# Eighteen Angstroms of Helix: Walking a Nanobody Across a Bacterial Helix-Turn-Helix Protein

The target is a helix-turn-helix protein from bacteria, a member of a family best known for binding DNA. The starting design is a nanobody of 118 residues, numbered here straight along the chain rather than by an antibody scheme. Everything below about structure or binding was computed; nothing was measured in a laboratory.

Target sequence: MAEDIRKLFGKNLRKIRGAQKISQEELAFRCGLHRTYVSSVERGERNISLENIQKLAEALEVSMKDLIPEE

Starting nanobody: QVQLQESGGGLVQAGGSLRLSCAASGSVSSSDTTGWYRQAPGKEREFVAAIFDDDDTSYADSVKGRFTISRDNAKNTVYLQMNSLKPEDTAVYYCAVLQWTRTRKLYWGQGTQVTVSS

In silico complex, binder last:
Amino acid sequence: MAEDIRKLFGKNLRKIRGAQKISQEELAFRCGLHRTYVSSVERGERNISLENIQKLAEALEVSMKDLIPEE
Amino acid sequence: QVQLQESGGGLVQAGGSLRLSCAASGSVSSSDTTGWYRQAPGKEREFVAAIFDDDDTSYADSVKGRFTISRDNAKNTVYLQMNSLKPEDTAVYYCAVLQWTRTRKLYWGQGTQVTVSS
Repeated sequence: MAEDIRKLFGKNLRKIRGAQKISQEELAFRCGLHRTYVSSVERGERNISLENIQKLAEALEVSMKDLIPEE
Repeated sequence: QVQLQESGGGLVQAGGSLRLSCAASGSVSSSDTTGWYRQAPGKEREFVAAIFDDDDTSYADSVKGRFTISRDNAKNTVYLQMNSLKPEDTAVYYCAVLQWTRTRKLYWGQGTQVTVSS
């Protein structure tokens, strides 16, 4: 069966953030979300909302499409 | 809509302390997130610390244990207490405020110079 979409999103987020060499702490500031929330999203523990996907995308200067994982 | 004024920078000997202030005015909100960045000559601007609306804080690894961010909501002022300063801390320090309403708004102060001599 397909991998959990929350885990796929978290892996993709971590990859994009890591490529920019931005810590979870800095990303948290940039998007106004707590670091623990960012951490749990990257671990696939959150069913992230569209609004929070938008916050992450703007903070990382990518499109929301870039954050959505490919299957 | 939000104006930020940093103060408290200056020249200090290694091992010394400084406290930076960031006074906010204009359309400020208690839900604003405030952070500090710094930029040393020839280097990229880097994140230093942030304080969130619930007073939770975050720090760059390079300053953990030495710097403390705090807030006085009555004065709309955020402080960065910098202890055990090192020459590597020499930079222009910028206050930044993030407001998120319908869109993301990021406001920057003019910067304050911190110079740590050995």

In the modelled complex, the nanobody gathers around the target's Phe29, a helix residue touched by binder residues Thr33, Tyr37, Phe47, Ala50, Phe52, Ala96, Leu98 and Leu106. Polar contacts ring that greasy center. Binder Tyr37 hydrogen-bonds to target Glu26, Lys64 forms a salt bridge with Glu25, and Asp54 hydrogen-bonds to His34. In the third binding loop, CDR3, Trp100 lies against Lys55 and Glu58, while the Arg104 side chain hydrogen-bonds to the backbone of Arg30.

Each step mutates the incumbent, the best design so far, and a variant takes over only if it is predicted to bind better.

## Asp56→Thr, Ala96→Ile and Arg104→Ile

As a result of these three mutations, predicted affinity toward the target was lost by a wide margin, and the starting design stayed the incumbent. Asp56 had only grazed the target's His34, but Ala96 sat on Phe29 and Arg104 held the Arg30 backbone. The model could not place the variant reliably, so there are no new contacts to compare. Isoleucine cannot make arginine's side-chain hydrogen bond, which may have contributed, though the three changes can't be separated.

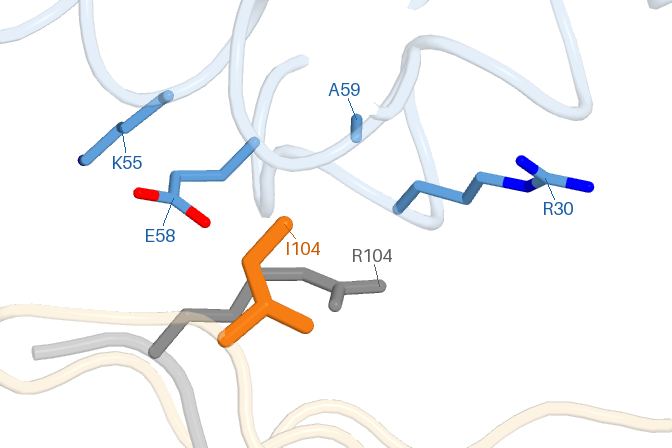
Arg104→Ile in close-up, with the old side chain in gray, the new one in orange, and target residues Arg30, Lys55, Glu58 and Ala59 in blue. Dashes in these pictures mark polar contacts in a single prediction; the description keeps to bonds found in a majority of the models.

## Gly35→Asp, Asp54→Glu and Ser58→Arg

The triple variant looked like a much worse binder than the incumbent in the predictions, so it was dropped. Gly35 had lightly touched target Phe29, Asp54 had hydrogen-bonded to His34, and Ser58 had brushed Glu25 and Arg35. No trustworthy placement came back for the new side chains. One plausible problem is that Arg58 put a positive charge near the target's own Arg35, but the other two mutations could equally be to blame.

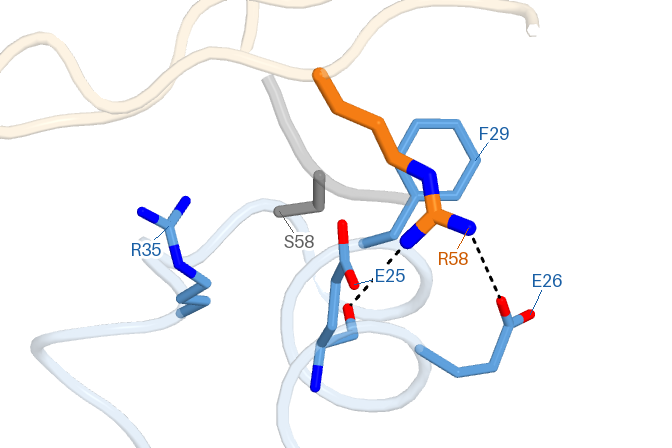
Ser58→Arg in close-up, with target residues Glu25, Glu26, Phe29 and Arg35.

## Arg104→Leu

The Arg104→Leu variant was a weaker binder than the incumbent, by prediction, and was not kept. This CDR3 arginine had hydrogen-bonded to the backbone of target Arg30 and rested on Glu58. Leucine is of useful size but has neither charge nor hydrogen-bonding groups in its side chain, so the loss of those polar contacts is a reasonable inference. The model gave no dependable pose to confirm it.

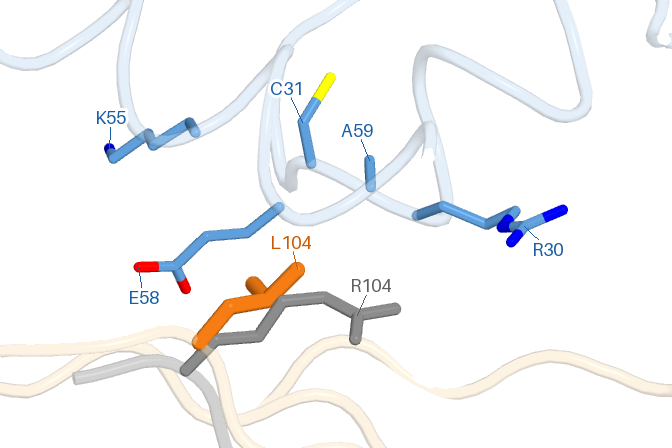
Arg104→Leu in close-up, with target residues Arg30, Cys31, Lys55, Glu58 and Ala59.

## Ser58→Phe

When Ser58→Phe was introduced into the incumbent, predicted binding was weakened severely, and the incumbent stood. Ser58, in CDR2, had only skimmed target residues Glu25 and Arg35. Phenylalanine is far bulkier, and it may not have fitted beside the neighboring side chains of this version of the binder. With the pose unresolved, that remains a guess.

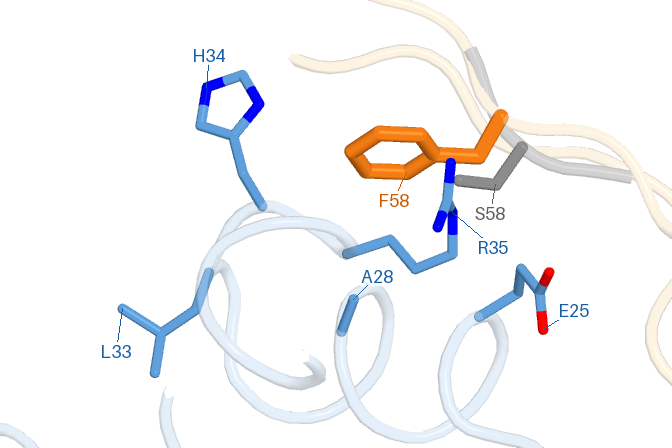
Ser58→Phe in close-up, with target residues Glu25, Ala28, Leu33, His34 and Arg35.

## Ala50→Ile, Asp56→Phe and Tyr59→Phe

For this triple variant, we'd expect binding to be far weaker than the incumbent's, which therefore remained in place. All three positions are in CDR2. Ala50 had packed against target Phe29, while Asp56 and Tyr59 had made only light contact with His34 and Glu25. Two of the changes added considerable bulk, which may have crowded the interface. The model found no settled arrangement, and the mutations were not tested apart.

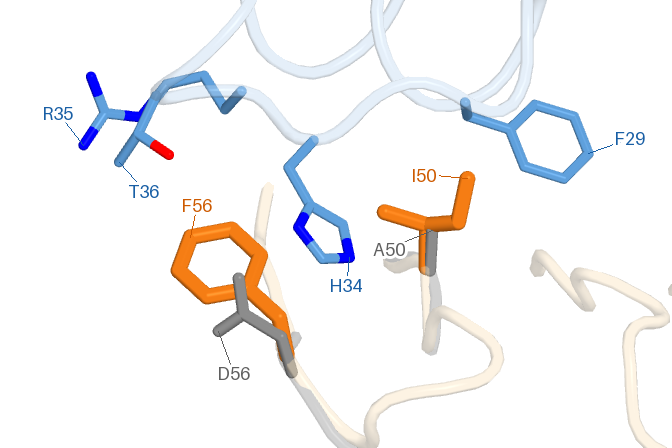
Asp56→Phe and Ala50→Ile, laid onto the earlier design's pose, with target residues Phe29, His34, Arg35 and Thr36.

## Asp54→Thr, Ser58→Tyr and Leu98→Gln

Together, these mutations weakened predicted binding to the target greatly, and none was carried forward. Asp54 had been hydrogen-bonded to target His34, and Leu98 had packed on Phe29 and Cys31; Ser58 contributed little. Glutamine puts a polar group where leucine had offered a greasy surface to Phe29, a likely mismatch. Still, the interface could not be modelled with confidence, and the blame can't be divided.

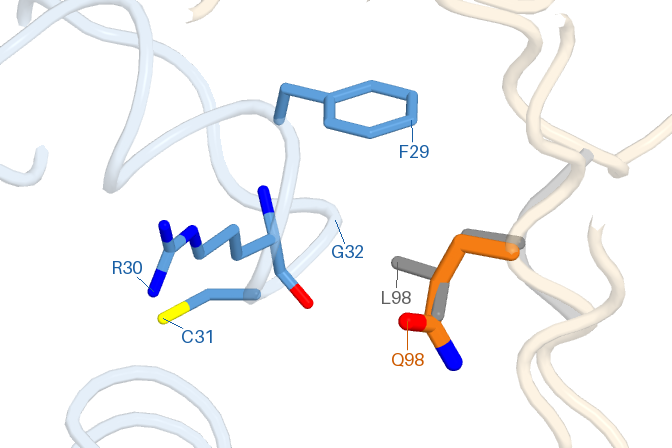
Leu98→Gln in close-up, with target residues Phe29, Arg30, Cys31 and Gly32.

## Thr34→Leu, Tyr59→Phe and Ala96→Leu

As a result of this trio, predicted affinity toward the target was lost, again heavily, and the incumbent was unchanged. Ala96 had packed on target Phe29, Thr34 had just reached the same residue, and Tyr59 had touched Glu25. Leucine is greasy enough for Phe29, but its extra size at two nearby contacts may have been too much. No reliable pose emerged to settle the matter.

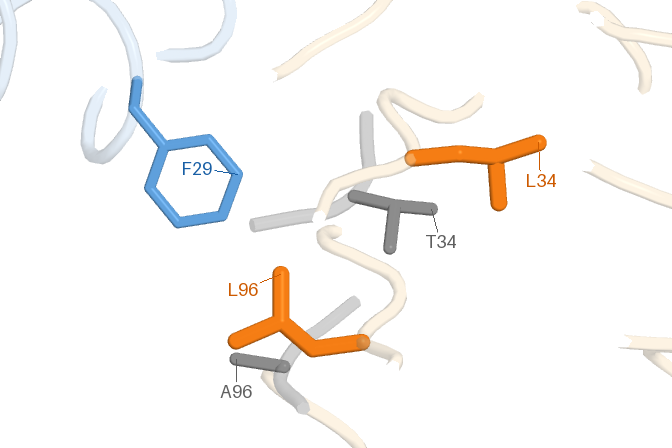
Ala96→Leu and Thr34→Leu in close-up, with target residue Phe29.

## Gly35→Arg

The Gly35→Arg variant looked like a far worse binder than the incumbent, according to the predictions, and was rejected. Gly35, in CDR1, had only a faint contact with target Phe29. Arginine is long and positively charged, and target Arg30 is next to Phe29 in sequence, so both bulk and like charge are possible culprits. The model did not settle on a binding position.

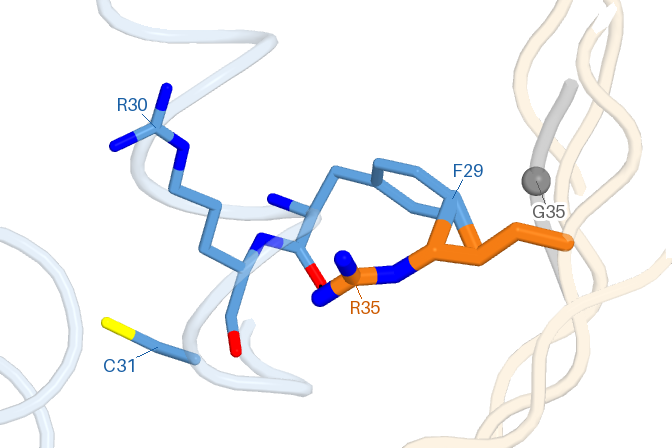
Gly35→Arg in close-up, with target residues Phe29, Arg30 and Cys31.

## Phe52→Leu and Arg102→Gly

The double variant was a stronger binder than the incumbent, by prediction, and became the new incumbent. Phe52 had spread over target residues Ala28, Phe29, Gly32, Leu33 and His34, whereas Leu52 packed on His34 alone. Arg102 had no steady contact; Gly102 came just within reach of Gln54. On balance contact was lost, so the contacts don't explain the gain, and the pair was not split.

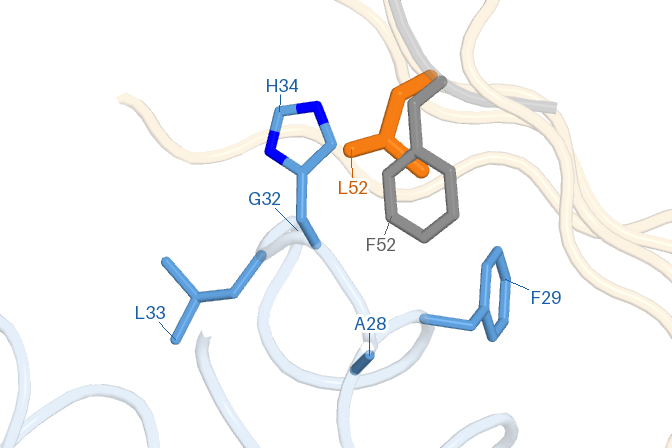
Phe52→Leu in close-up, with target residues Ala28, Phe29, Gly32, Leu33 and His34.

## Leu98→Lys

When Leu98→Lys was introduced into the incumbent, predicted binding was weakened, and the mutation was discarded. Leu98 had packed on target residues Phe29, Arg30 and Cys31; Lys98 only grazed the first two. Nearby, Trp100 shifted onto Arg30, Cys31 and Gly32 and left Glu58, while Arg104 lost its hydrogen bond to the Arg30 backbone. A positive lysine beside a positive arginine is a likely source of trouble.

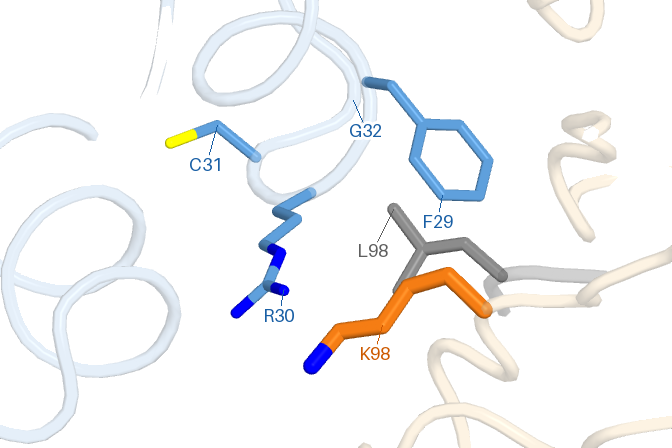
Leu98→Lys in close-up, with target residues Phe29, Arg30, Cys31 and Gly32.

## Asp54→Gln, Trp100→Thr and Gly102→Lys

For this variant, we'd expect binding to be much weaker than the incumbent's, so the incumbent held. Asp54 had hydrogen-bonded to target His34, Trp100 had covered Lys55 and Glu58, and Gly102 had brushed Gln54. Threonine is too small to replace tryptophan's broad surface, which may be part of the story. The mutations came together, however, and the modelled complex was too uncertain to read.

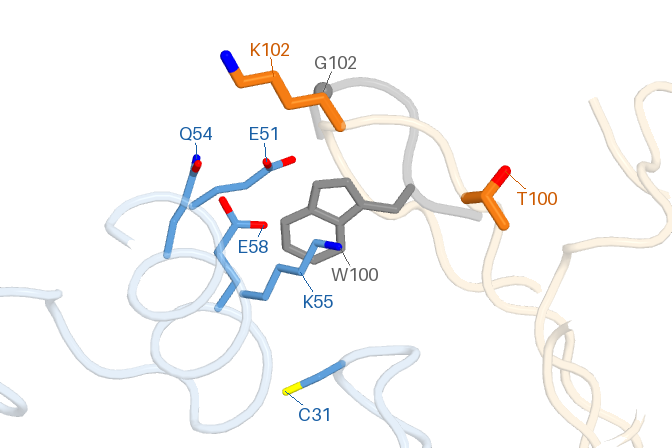
Trp100→Thr and Gly102→Lys, laid onto the earlier design's pose, with target residues Cys31, Glu51, Gln54, Lys55 and Glu58.

## Leu106→Met

Leu106→Met left predicted binding to the target essentially unchanged, and the incumbent was retained. Both side chains packed on target Phe29, and Arg104 picked up a contact with Ala59. Leucine and methionine are both greasy and similar in size, which fits the flat result.

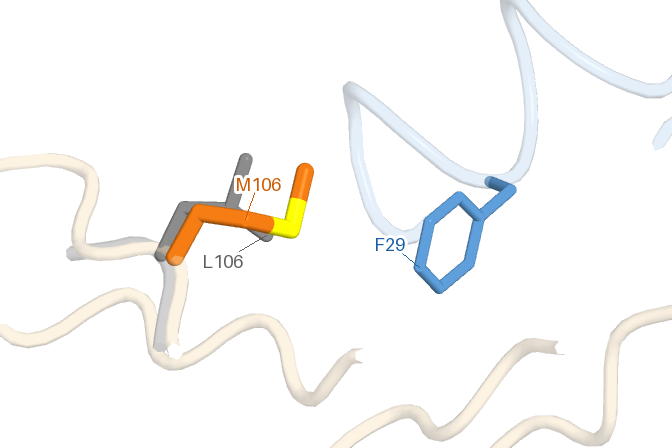
Leu106→Met in close-up, with target residue Phe29.

## Ser58→Phe on the new incumbent

As a result of Ser58→Phe, now made alongside Leu52 and Gly102, predicted affinity toward the target was gained, and the variant took over as incumbent. Ser58 had packed on target Glu25 only; Phe58 also covered Ala28, Phe29 and Arg35. The same mutation had failed in the starting design. Perhaps the smaller Leu52 made room for the new ring, but no step tested that directly.

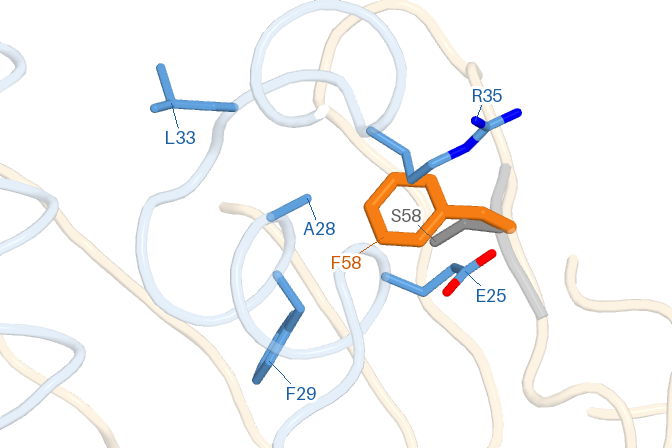
Ser58→Phe in close-up, with target residues Glu25, Ala28, Phe29, Leu33 and Arg35.

## Arg104→Leu on the new incumbent

The Arg104→Leu variant looked like a far worse binder than the incumbent in the predictions, and Arg104 was kept. Its side chain had hydrogen-bonded to the backbone of target Arg30, while its own backbone hydrogen-bonded to Glu58. Leucine can't supply the first of these. As in the starting design, the variant had no dependable pose.

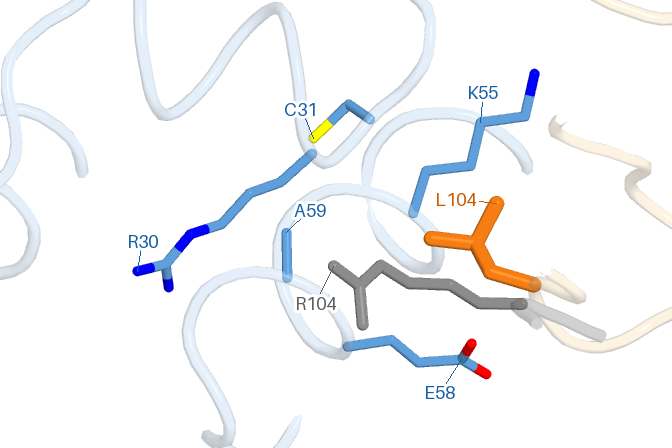
Arg104→Leu in close-up on the later design, with target residues Arg30, Cys31, Lys55, Glu58 and Ala59.

## Asp56→Ala, Leu98→Ala and Arg104→Leu

This triple variant was a stronger binder than the incumbent, by prediction, and replaced it. Leu104 kept the backbone hydrogen bond to target Glu58 and packed on Glu58 and Ala59. Ala98 rested on Phe29 and Arg30, and Ala56 merely grazed His34. Around them, the Trp100 side chain hydrogen-bonded to the Arg30 backbone, the Gly102 backbone to Gln54, and Thr103 to Glu58, though Leu106 let go of Phe29. These new polar contacts may have offset the loss of arginine's. Leu104 had failed alone, so its partners seem to matter, but which one is unknown.

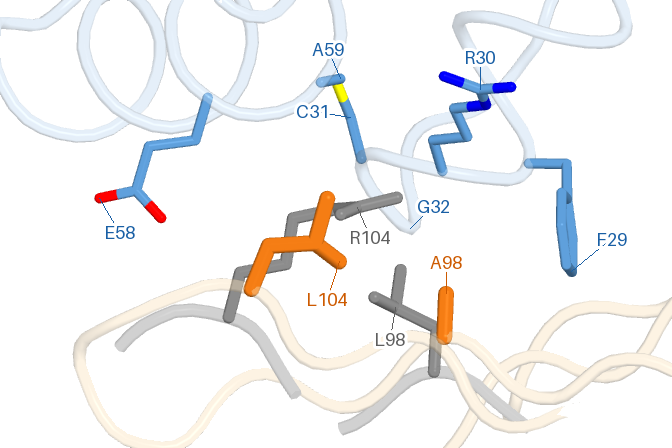
Arg104→Leu and Leu98→Ala in close-up, with target residues Phe29, Arg30, Cys31, Gly32, Glu58 and Ala59.

## Ser29→Leu, Thr33→Ala and Phe58→Val

When these three mutations were introduced into the incumbent, predicted binding was improved, and all three were carried forward. Residue 29 had no steady target contact before or after, and Ala33 still packed on target Phe29. Val58 kept only Glu25 of Phe58's four contacts. Elsewhere, Tyr37 gained a hydrogen bond to Arg30 and Ala56 settled on His34. The contacts offer no clear reason for the gain, nor do they single out a mutation.

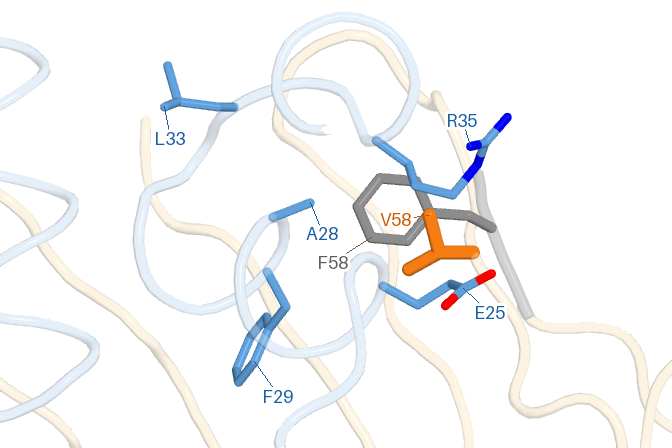
Phe58→Val in close-up, with target residues Glu25, Ala28, Phe29, Leu33 and Arg35.

## Ala56→Leu and Gly102→Asn

For the double variant, we'd expect binding to be weaker than the incumbent's, so both mutations were dropped. Yet Leu56 still packed on target His34, the backbone of Asn102 still hydrogen-bonded to Gln54, and Trp100 even gained a hydrogen bond to the Cys31 backbone. The visible contacts do not account for the loss.

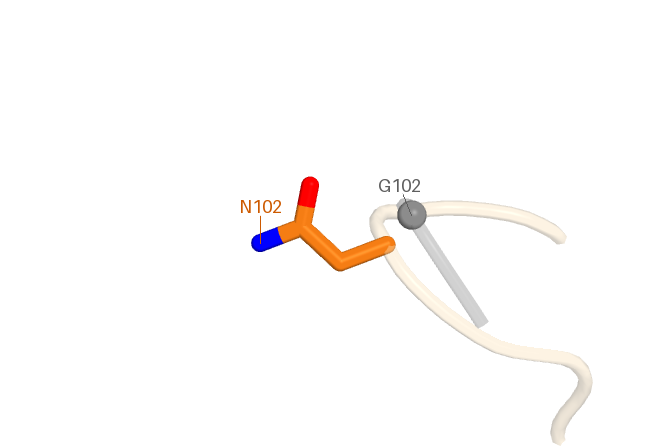
Gly102→Asn in close-up, where no target residue is close enough to be drawn.

## Ala33→Trp

Ala33→Trp weakened predicted binding to the target drastically, and the incumbent survived. Ala33 had packed on target Phe29. Tryptophan is aromatic and could in principle suit that partner, but it is vastly larger than alanine and probably did not fit. The model offered no confident placement.

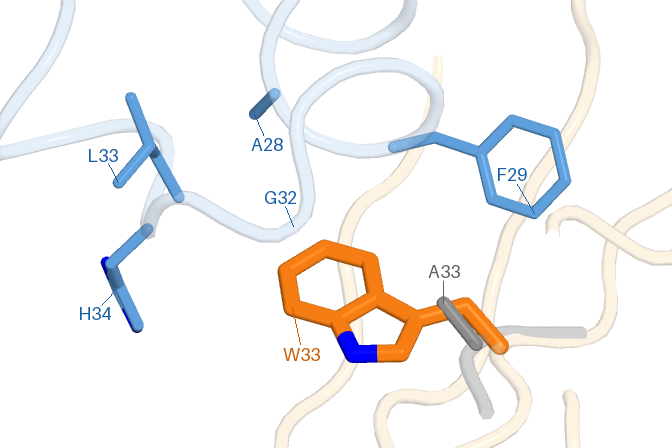
Ala33→Trp in close-up, with target residues Ala28, Phe29, Gly32, Leu33 and His34.

## The final design

The best design overall was the one carrying Leu29, Ala33, Leu52, Ala56, Val58, Ala98, Gly102 and Leu104. It was predicted to bind far better than the starting nanobody, through an interface modelled with confidence.

Final nanobody: QVQLQESGGGLVQAGGSLRLSCAASGSVLSSDATGWYRQAPGKEREFVAAILDDDATVYADSVKGRFTISRDNAKNTVYLQMNSLKPEDTAVYYCAVAQWTGTLKLYWGQGTQVTVSS

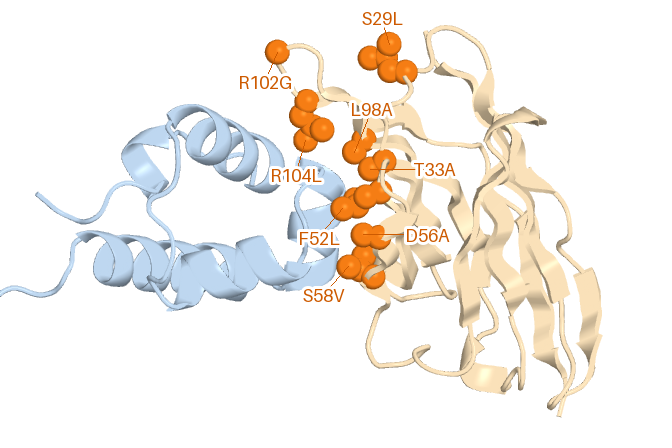
The whole final complex, with the target in pale blue, the binder in pale orange, and the side chains that differ from the start as orange spheres.

## What this target wants from a binder

The predictions favor a snug, greasy pocket around the target's Phe29. In the final design, Ala33, Ala50, Ala96 and Ala98 touch it with small side chains, while Tyr37 and Phe47 supply the aromatic surface. Bulk looks risky here: tryptophan at 33 failed alone, and larger residues at 50 and 96 appeared only in losing groups. Position 98 seems to want a small or greasy residue and not lysine. Gly35 is also best left alone, since arginine there failed by itself.

Around the pocket, polar partners matter. Asp54 is worth keeping for target His34, as glutamate, threonine and glutamine all appeared only in losing groups. Tyr37 can hydrogen-bond to Glu26 and Arg30, and Thr103 to Glu58. Trp100 provides broad cover over Lys55 and Glu58; its only replacement, threonine, lost in company. Gly102 reaches Gln54 through its backbone, and neither lysine nor asparagine was in a winning group there.

Some positions depend on their surroundings. Phenylalanine at 58 failed in one background and helped in another, and valine later replaced it within a winning group. Leucine at 104 failed twice alone, then succeeded alongside Ala56 and Ala98. Charge also deserves attention: positive groups near target Arg30 look unwise, and the final design's Asp61 sits close to Glu25, a like-charge pairing that might be worth relieving.